# Side chains at the interface of a nanobody and a KTSC domain

The starting design is a 120-residue nanobody that sits against its target, a KTSC domain-containing protein from Flavobacterium, through its CDR3 loop and one face of its framework. All structures and binding effects described here are computed, not measured.

Target sequence: MKLFEFLKLTEEEQYTATWKKGAYVDLYLKDNIAIELYTINNFYVEIYYERYTTERLYKKTFKQGELLDKYLDRIHLKTNPNI

Starting nanobody sequence: EVQLVESGGGLVQPGGSLTLSCAASGFDFSNYKMAWYRQAPGKKRELVAGVIISGSTDYMDSVKGRFTISRDNAKNSVYLQMNSLRAEDTAVYYCAAGEGPGLYGGYDYWGQGTLVTVSS

Here is the predicted structure of the unmutated complex.
Amino acid sequence: MKLFEFLKLTEEEQYTATWKKGAYVDLYLKDNIAIELYTINNFYVEIYYERYTTERLYKKTFKQGELLDKYLDRIHLKTNPNI
Amino acid sequence: EVQLVESGGGLVQPGGSLTLSCAASGFDFSNYKMAWYRQAPGKKRELVAGVIISGSTDYMDSVKGRFTISRDNAKNSVYLQMNSLRAEDTAVYYCAAGEGPGLYGGYDYWGQGTLVTVSS
Repeated sequence: MKLFEFLKLTEEEQYTATWKKGAYVDLYLKDNIAIELYTINNFYVEIYYERYTTERLYKKTFKQGELLDKYLDRIHLKTNPNI
Repeated sequence: EVQLVESGGGLVQPGGSLTLSCAASGFDFSNYKMAWYRQAPGKKRELVAGVIISGSTDYMDSVKGRFTISRDNAKNSVYLQMNSLRAEDTAVYYCAAGEGPGLYGGYDYWGQGTLVTVSS
């Protein structure tokens, strides 16, 4: 699924496509927010949840940018051969 | 028809133990993640513990070290062993199942719940 096809889906269809067709990449926890990062082909989807109820809040779709910065420390650790 | 049936709830004193069971039917159980949620009176439902398809588990902070989630794919069942129970653990406990790869999203199926009361 390409980004332009994804953006034409309804809001609910975008969530379903992310869960069914997306590859889970990482989890980011801060305060009362949990963020699951998914990749679909050549773009990313972040899904934001209330951390404890797991209530779905909203999502962000992007190809590149600073939204990935919060994951970089964990990526650095995963690519370090000393583990 | 998909069904999730919880059992094992009841009245227990503080410090006691209970084992909750969830029997699943109507789907290919081994391809689903499973979780336990709970809802106390007047509060929102919250995640207690989850087990994803790979077998990895996670827990809410307040139950770590006291509760253990497990699954038995041969019996299409998921369990919650609850030890060192406290009054704040009093809630209706729900079993949930989903196909999503992450712990948080994609729970499509829910049981009717089983009541756990922790009281002296």

Residues are numbered sequentially along each chain, without an antibody numbering scheme. In CDR3, Pro101 rests on target Tyr24 and Tyr38, while Tyr104 lies among target Leu27, Ala34, Glu36, Tyr49, Arg51 and Thr54. The backbones of binder Leu103 and Tyr104 hydrogen-bond to target Glu36, and binder Glu99 and Asp108 form salt bridges with target Lys20. Framework residues Tyr37, Lys44 and Leu47 meet the target loop from Tyr52 to Glu55.

Each mutant is compared with the parent sequence, meaning the best design up to that point.

## The CDR3 tip

The replacement G105E puts an acidic side chain on binder Gly105, which only grazes target Trp19, Glu36 and Tyr49. Against the parent sequence, its predicted binding is judged about equivalent, and it is not kept. Glu105 contacts Trp19, hydrogen-bonds to Tyr49 and pairs with target Arg56. However, the pose shifts, and although binder Asp61 gains a salt bridge, binder Lys44 and Glu99 lose theirs. Gains and losses probably cancel.

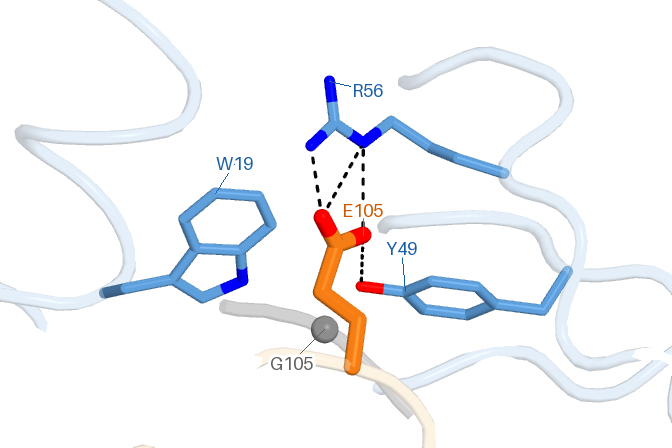
G105E beside target Trp19, Tyr49 and Arg56, with the old side chain gray, the new one orange and target residues blue. Each close-up shows one of several predicted models, with close polar atoms joined by dashes; the description keeps to bonds found in a majority of the models.

Y104D exchanges the binder's Tyr104 ring, which touches target residues including Leu27, Glu36 and Tyr49, for a short carboxylate. Predicted affinity is far lower than that of the parent sequence. No reliable pose emerges, plausibly because the ring's packing is lost and a negative charge arrives near Glu36.

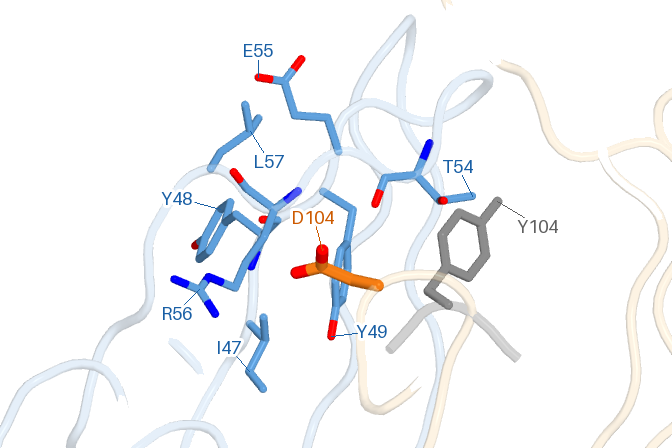
Y104D laid onto the parent's pose, near target Tyr49, Thr54, Glu55 and Arg56.

## CDR2 and the base of CDR3

D58L replaces Asp58, a CDR2 residue with no consistent target contact. With leucine introduced, predicted affinity rises, and this mutant becomes the parent sequence. Leu58 only brushes target Leu27, but binder Met60 now meets target Tyr52, Asp61 pairs with target Arg51, and Glu99 leans on target Lys20, while Pro101 loses target Tyr38. A nonpolar group may suit the neighborhood of Leu27 better than a charge, though the benefit could be indirect.

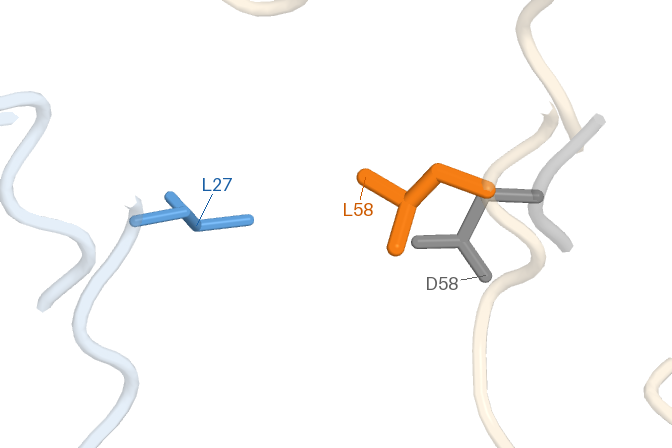
D58L beside target Leu27.

D108R reverses the charge of binder Asp108, a salt-bridge partner of target Lys20. Introduce it, and the prediction shows essentially no shift in binding, so Asp108 stays. Arg108 finds no lasting partner, Glu99 no longer leans on Lys20, and binder Pro101 regains target Tyr38. The lost bridge seems to contribute little, as is common for charge pairs exposed to water.

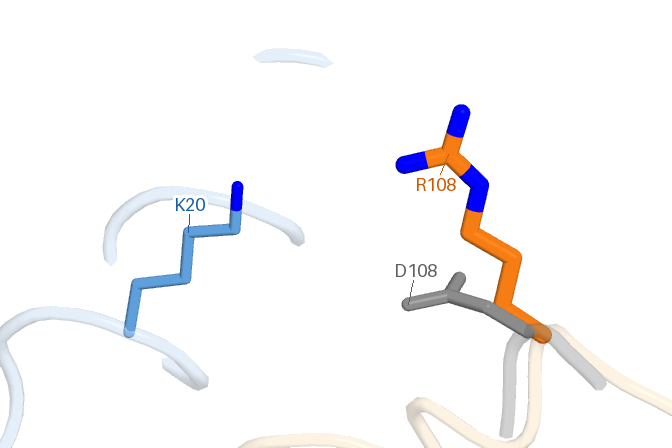
D108R beside target Lys20.

## CDR3 across the target's strands and helix

Y104G removes the binder side chain that reaches from target Leu27 and Ala34 to Thr54. The computed effect on binding is strongly unfavorable. The nanobody can no longer be placed with confidence. Since glycine adds no charge, losing the tyrosine appears sufficient to explain the damage.

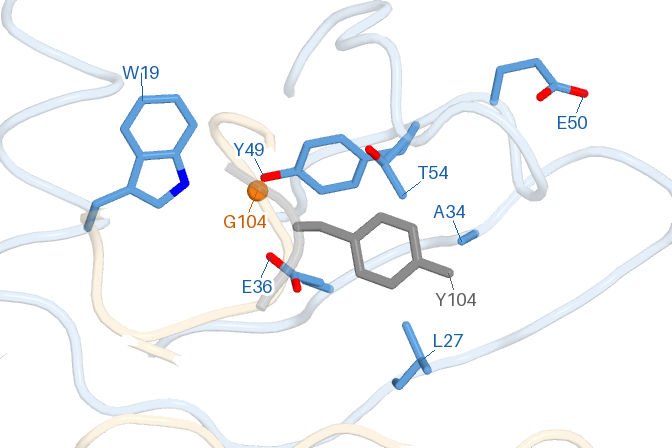
Y104G among target Leu27, Ala34, Glu36, Tyr49 and Thr54.

Y104K puts a long, positive side chain where the same ring meets target Glu36 and Tyr49. Set against the parent sequence, its predicted binding is judged far worse. The pose is again uncertain, suggesting that any attraction to Glu36 cannot make up for a broad, flat ring.

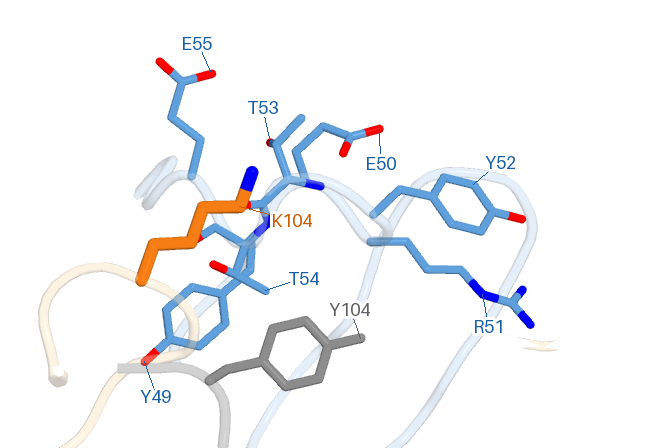
Y104K laid onto the parent's pose, beside the target stretch from Tyr49 to Glu55.

G102W places an indole ring at binder Gly102, which lightly touches target Tyr24, Glu36 and Tyr38. The mutant's modelled affinity is far lower than the parent's. No dependable pose is found. There may be no room for a side chain here, or the loop may need backbone angles that glycine adopts most easily.

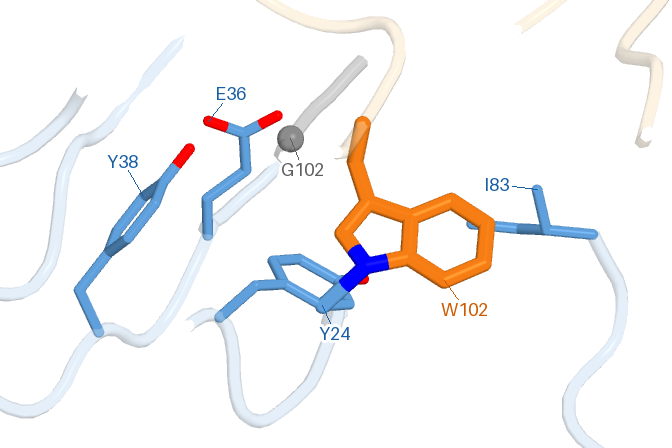
G102W with target Tyr24, Glu36, Tyr38 and Ile83.

G105F adds an aromatic ring to binder Gly105, at the edge of target Trp19, Glu36 and Tyr49. With this replacement, predicted affinity falls. Phe105 lies against Trp19 and binder Pro101 recovers target Tyr38, but target Lys20 loses its packing with Glu99 and its bridge to Asp108. A rigid ring may be awkward for the loop to accommodate.

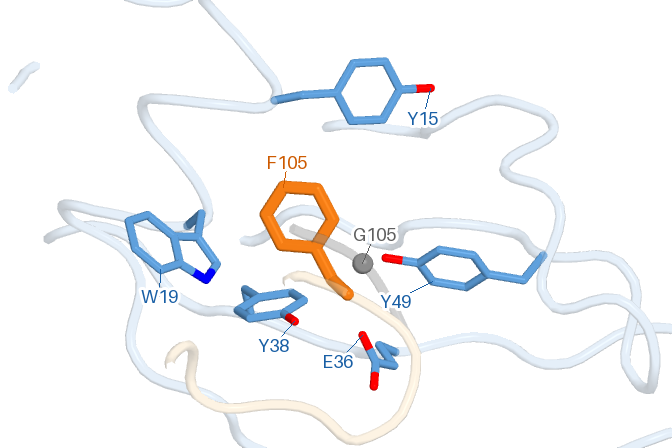
G105F with target Tyr15, Trp19, Glu36, Tyr38 and Tyr49.

L103N substitutes a polar amide for binder Leu103, whose backbone hydrogen-bonds to target Glu36. Make this change, and the result is a steep decline in predicted binding. The complex has no trustworthy pose. Asparagine could make the same backbone bond, so the contacts do not explain the loss; leucine may help shape the loop.

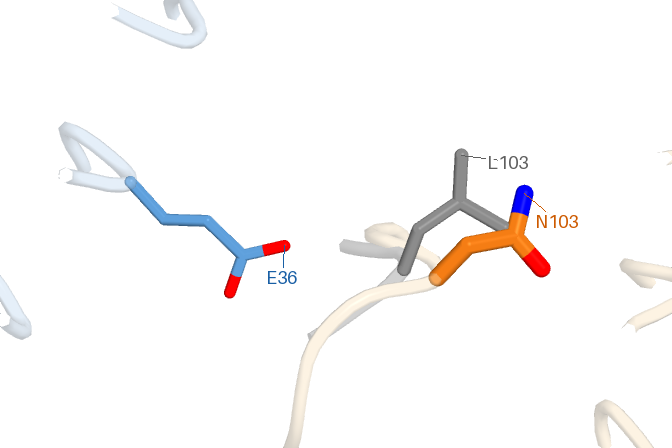
L103N beside target Glu36.

E99S shortens and neutralizes binder Glu99, which both leans on target Lys20 and pairs with its charge. The predicted effect is roughly neutral for binding, and the parent sequence is retained. Ser99 hydrogen-bonds to Lys20, while binder Pro101 gains contact with target Trp19 and Tyr38. Either these contacts compensate or the salt bridge matters little.

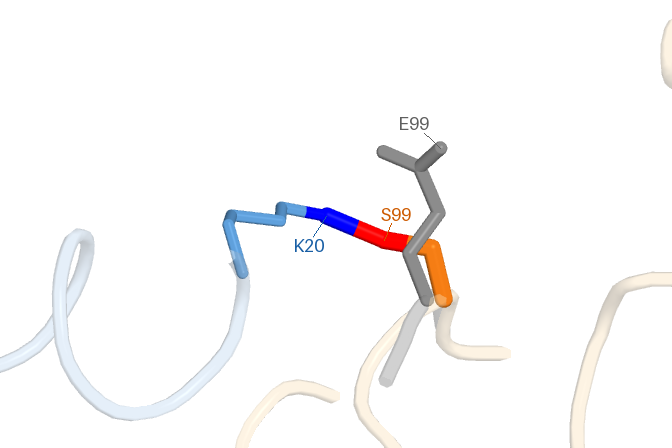
E99S beside target Lys20.

G102V puts a branched side chain on the binder glycine that skims target Tyr24, Glu36 and Tyr38. Compared with the parent sequence, its computed binding is judged far worse. No convincing pose results. Valine is much smaller than tryptophan, so their shared outcome suggests a very tight space or a need for glycine's backbone freedom.

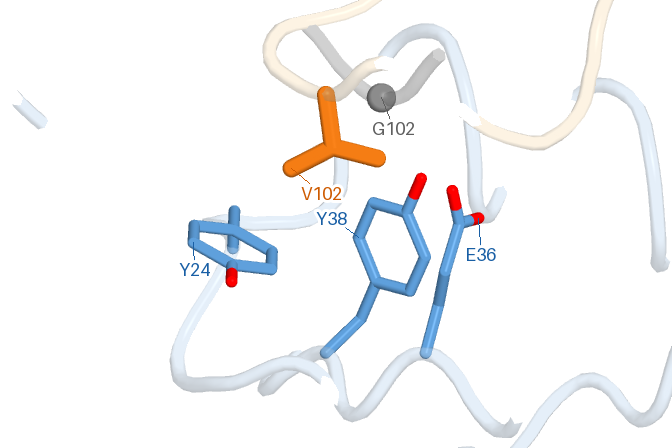
G102V with target Tyr24, Glu36 and Tyr38.

Y104N sets a neutral amide in place of the binder ring lying against target Leu27, Ala34 and Tyr49. Expected affinity is far lower than the parent's. The pose cannot be assigned reliably. Acidic, basic, polar and absent side chains all fare alike here, which points to the ring's packing as the missing ingredient.

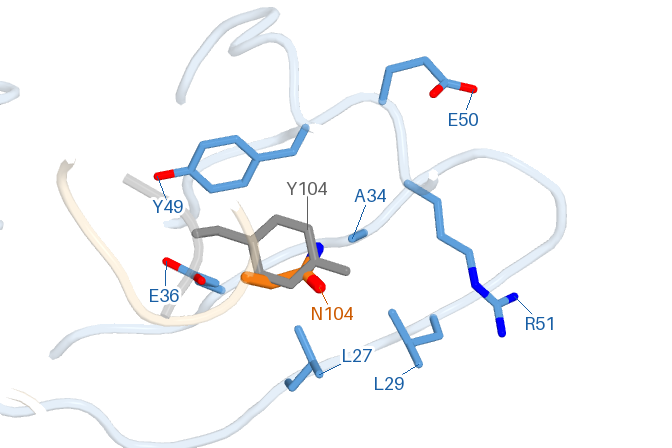
Y104N among target Leu27, Leu29, Ala34, Glu36, Tyr49 and Arg51.

## The surface around target Trp19

G106P places proline at binder Gly106, which makes only glancing contact with target Trp19 and Lys20. With proline introduced, predicted affinity rises sharply, and the parent sequence becomes D58L/G106P. Pro106 rests on Trp19 and binder Pro101 regains target Tyr38, although Lys20 loses its Glu99 packing and Asp108 bridge. Proline probably helps both by fitting against the indole and by restricting a flexible backbone, which lowers the cost of ordering the loop.

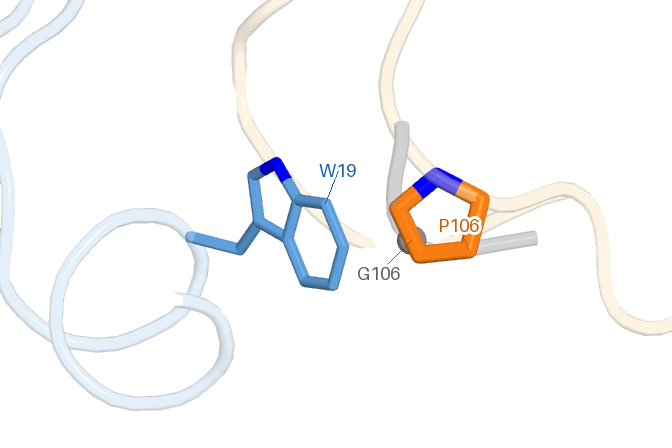
G106P beside target Trp19.

P106V trades the binder proline resting on target Trp19 for valine. Introduce it, and what follows is a decline in predicted binding. Val106 still touches Trp19, so the contacts alone do not account for the difference. The loss of proline's backbone restraint is a likely cause.

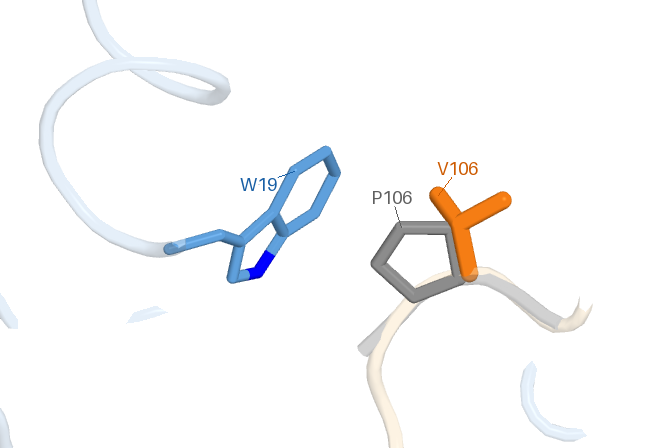
P106V beside target Trp19.

P106I puts the slightly larger isoleucine in place of the same proline on target Trp19. Its modelled effect is unfavorable for binding. Ile106 also keeps the Trp19 contact, suggesting that nonpolar surface does not substitute for proline's shape and rigidity.

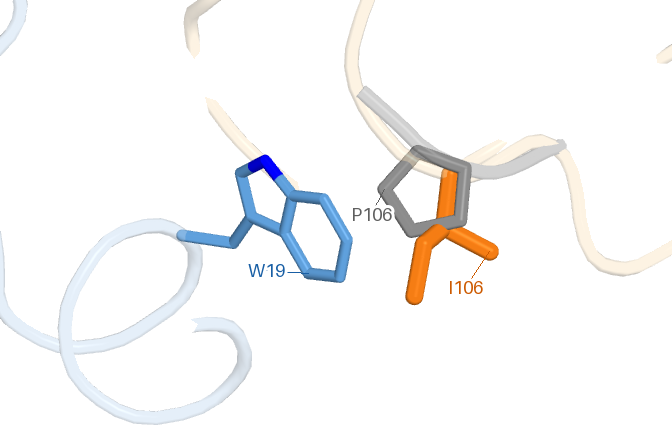
P106I beside target Trp19.

G105K adds a flexible, positive side chain to binder Gly105, still only in light contact with target Trp19, Glu36 and Tyr49. Weighed against the parent sequence, its predicted binding is judged better, and D58L/G105K/G106P is carried forward. Lys105 lies against Trp19, with no contacts changing elsewhere. Its methylene chain may settle on the indole more easily than a rigid ring does. Positive charge could also help, but no salt bridge appears.

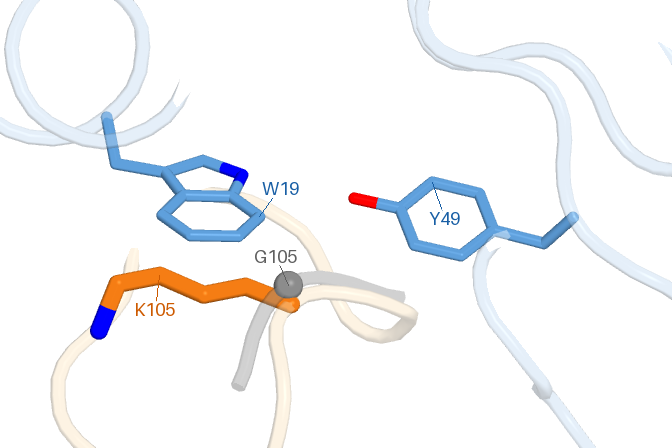
G105K with target Trp19 and Tyr49.

K105W replaces that binder lysine on target Trp19 with tryptophan. Predicted affinity is far lower than that of the parent sequence. Trp105 nevertheless reaches target Tyr15, Thr18, Trp19 and Ile47. As with phenylalanine, fitting a bulky ring may strain the loop, so wider contact need not mean a better fit.

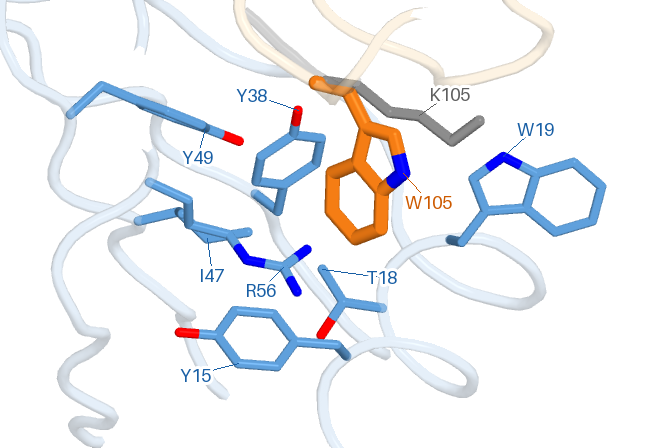
K105W among target Tyr15, Thr18, Trp19, Ile47 and Tyr49.

P106L substitutes leucine for binder Pro106, which shares target Trp19 with Lys105. With this replacement, computed affinity falls steeply. Leu106 holds no consistent contact with the target. It seems to forfeit both the restraint of proline and the packing that valine and isoleucine retain, although those mutants have glycine at position 105.

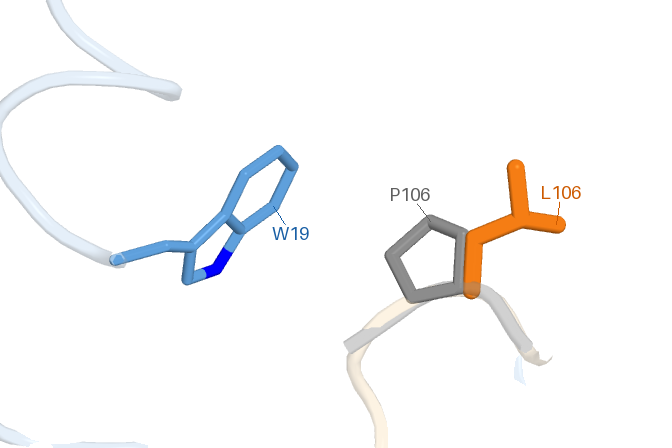
P106L beside target Trp19.

## The whole interface

The best design is D58L/G105K/G106P, which is predicted to bind far better than the starting design and has a confidently modelled interface.

Final nanobody sequence: EVQLVESGGGLVQPGGSLTLSCAASGFDFSNYKMAWYRQAPGKKRELVAGVIISGSTLYMDSVKGRFTISRDNAKNSVYLQMNSLRAEDTAVYYCAAGEGPGLYKPYDYWGQGTLVTVSS

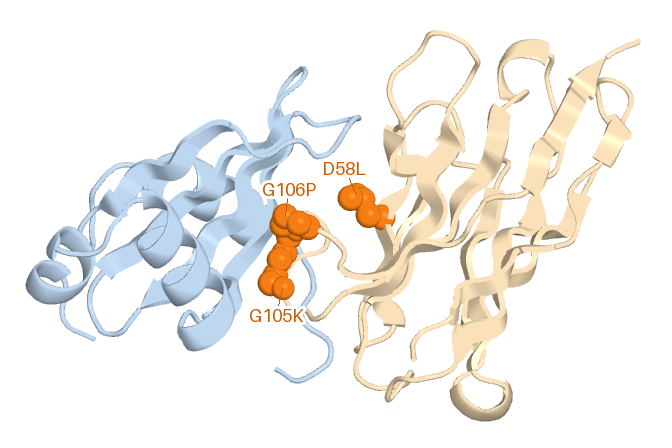
The final complex, with the target pale blue, the binder pale orange and the side chains that differ from the start as orange spheres.

The predictions favor a binder that preserves Gly102, Leu103 and Tyr104 in CDR3. Glycine appears to supply clearance or backbone freedom, leucine may support the loop as its backbone bonds to target Glu36, and the tyrosine ring spans the target's strands and adjoining loop. Nearby, binder Pro101 covers target Tyr24 and Tyr38.

Against target Trp19, the preferred residues are a flexible lysine at binder position 105 and a rigid proline at 106. In CDR2, nonpolar leucine is favored over aspartate at 58, where it now rests on target Leu27. Framework Tyr37, Lys44, Glu46, Leu47, Met60 and Asp61 engage the target loop from Arg51 to Thr54, though no mutant tests them directly.

The predictions argue against bulk at binder position 102, asparagine at 103, small or charged residues at 104, aromatic rings at 105 and branched aliphatic side chains in place of Pro106. They place little value on either salt bridge to target Lys20, and seem to reward close packing from a loop that holds its shape.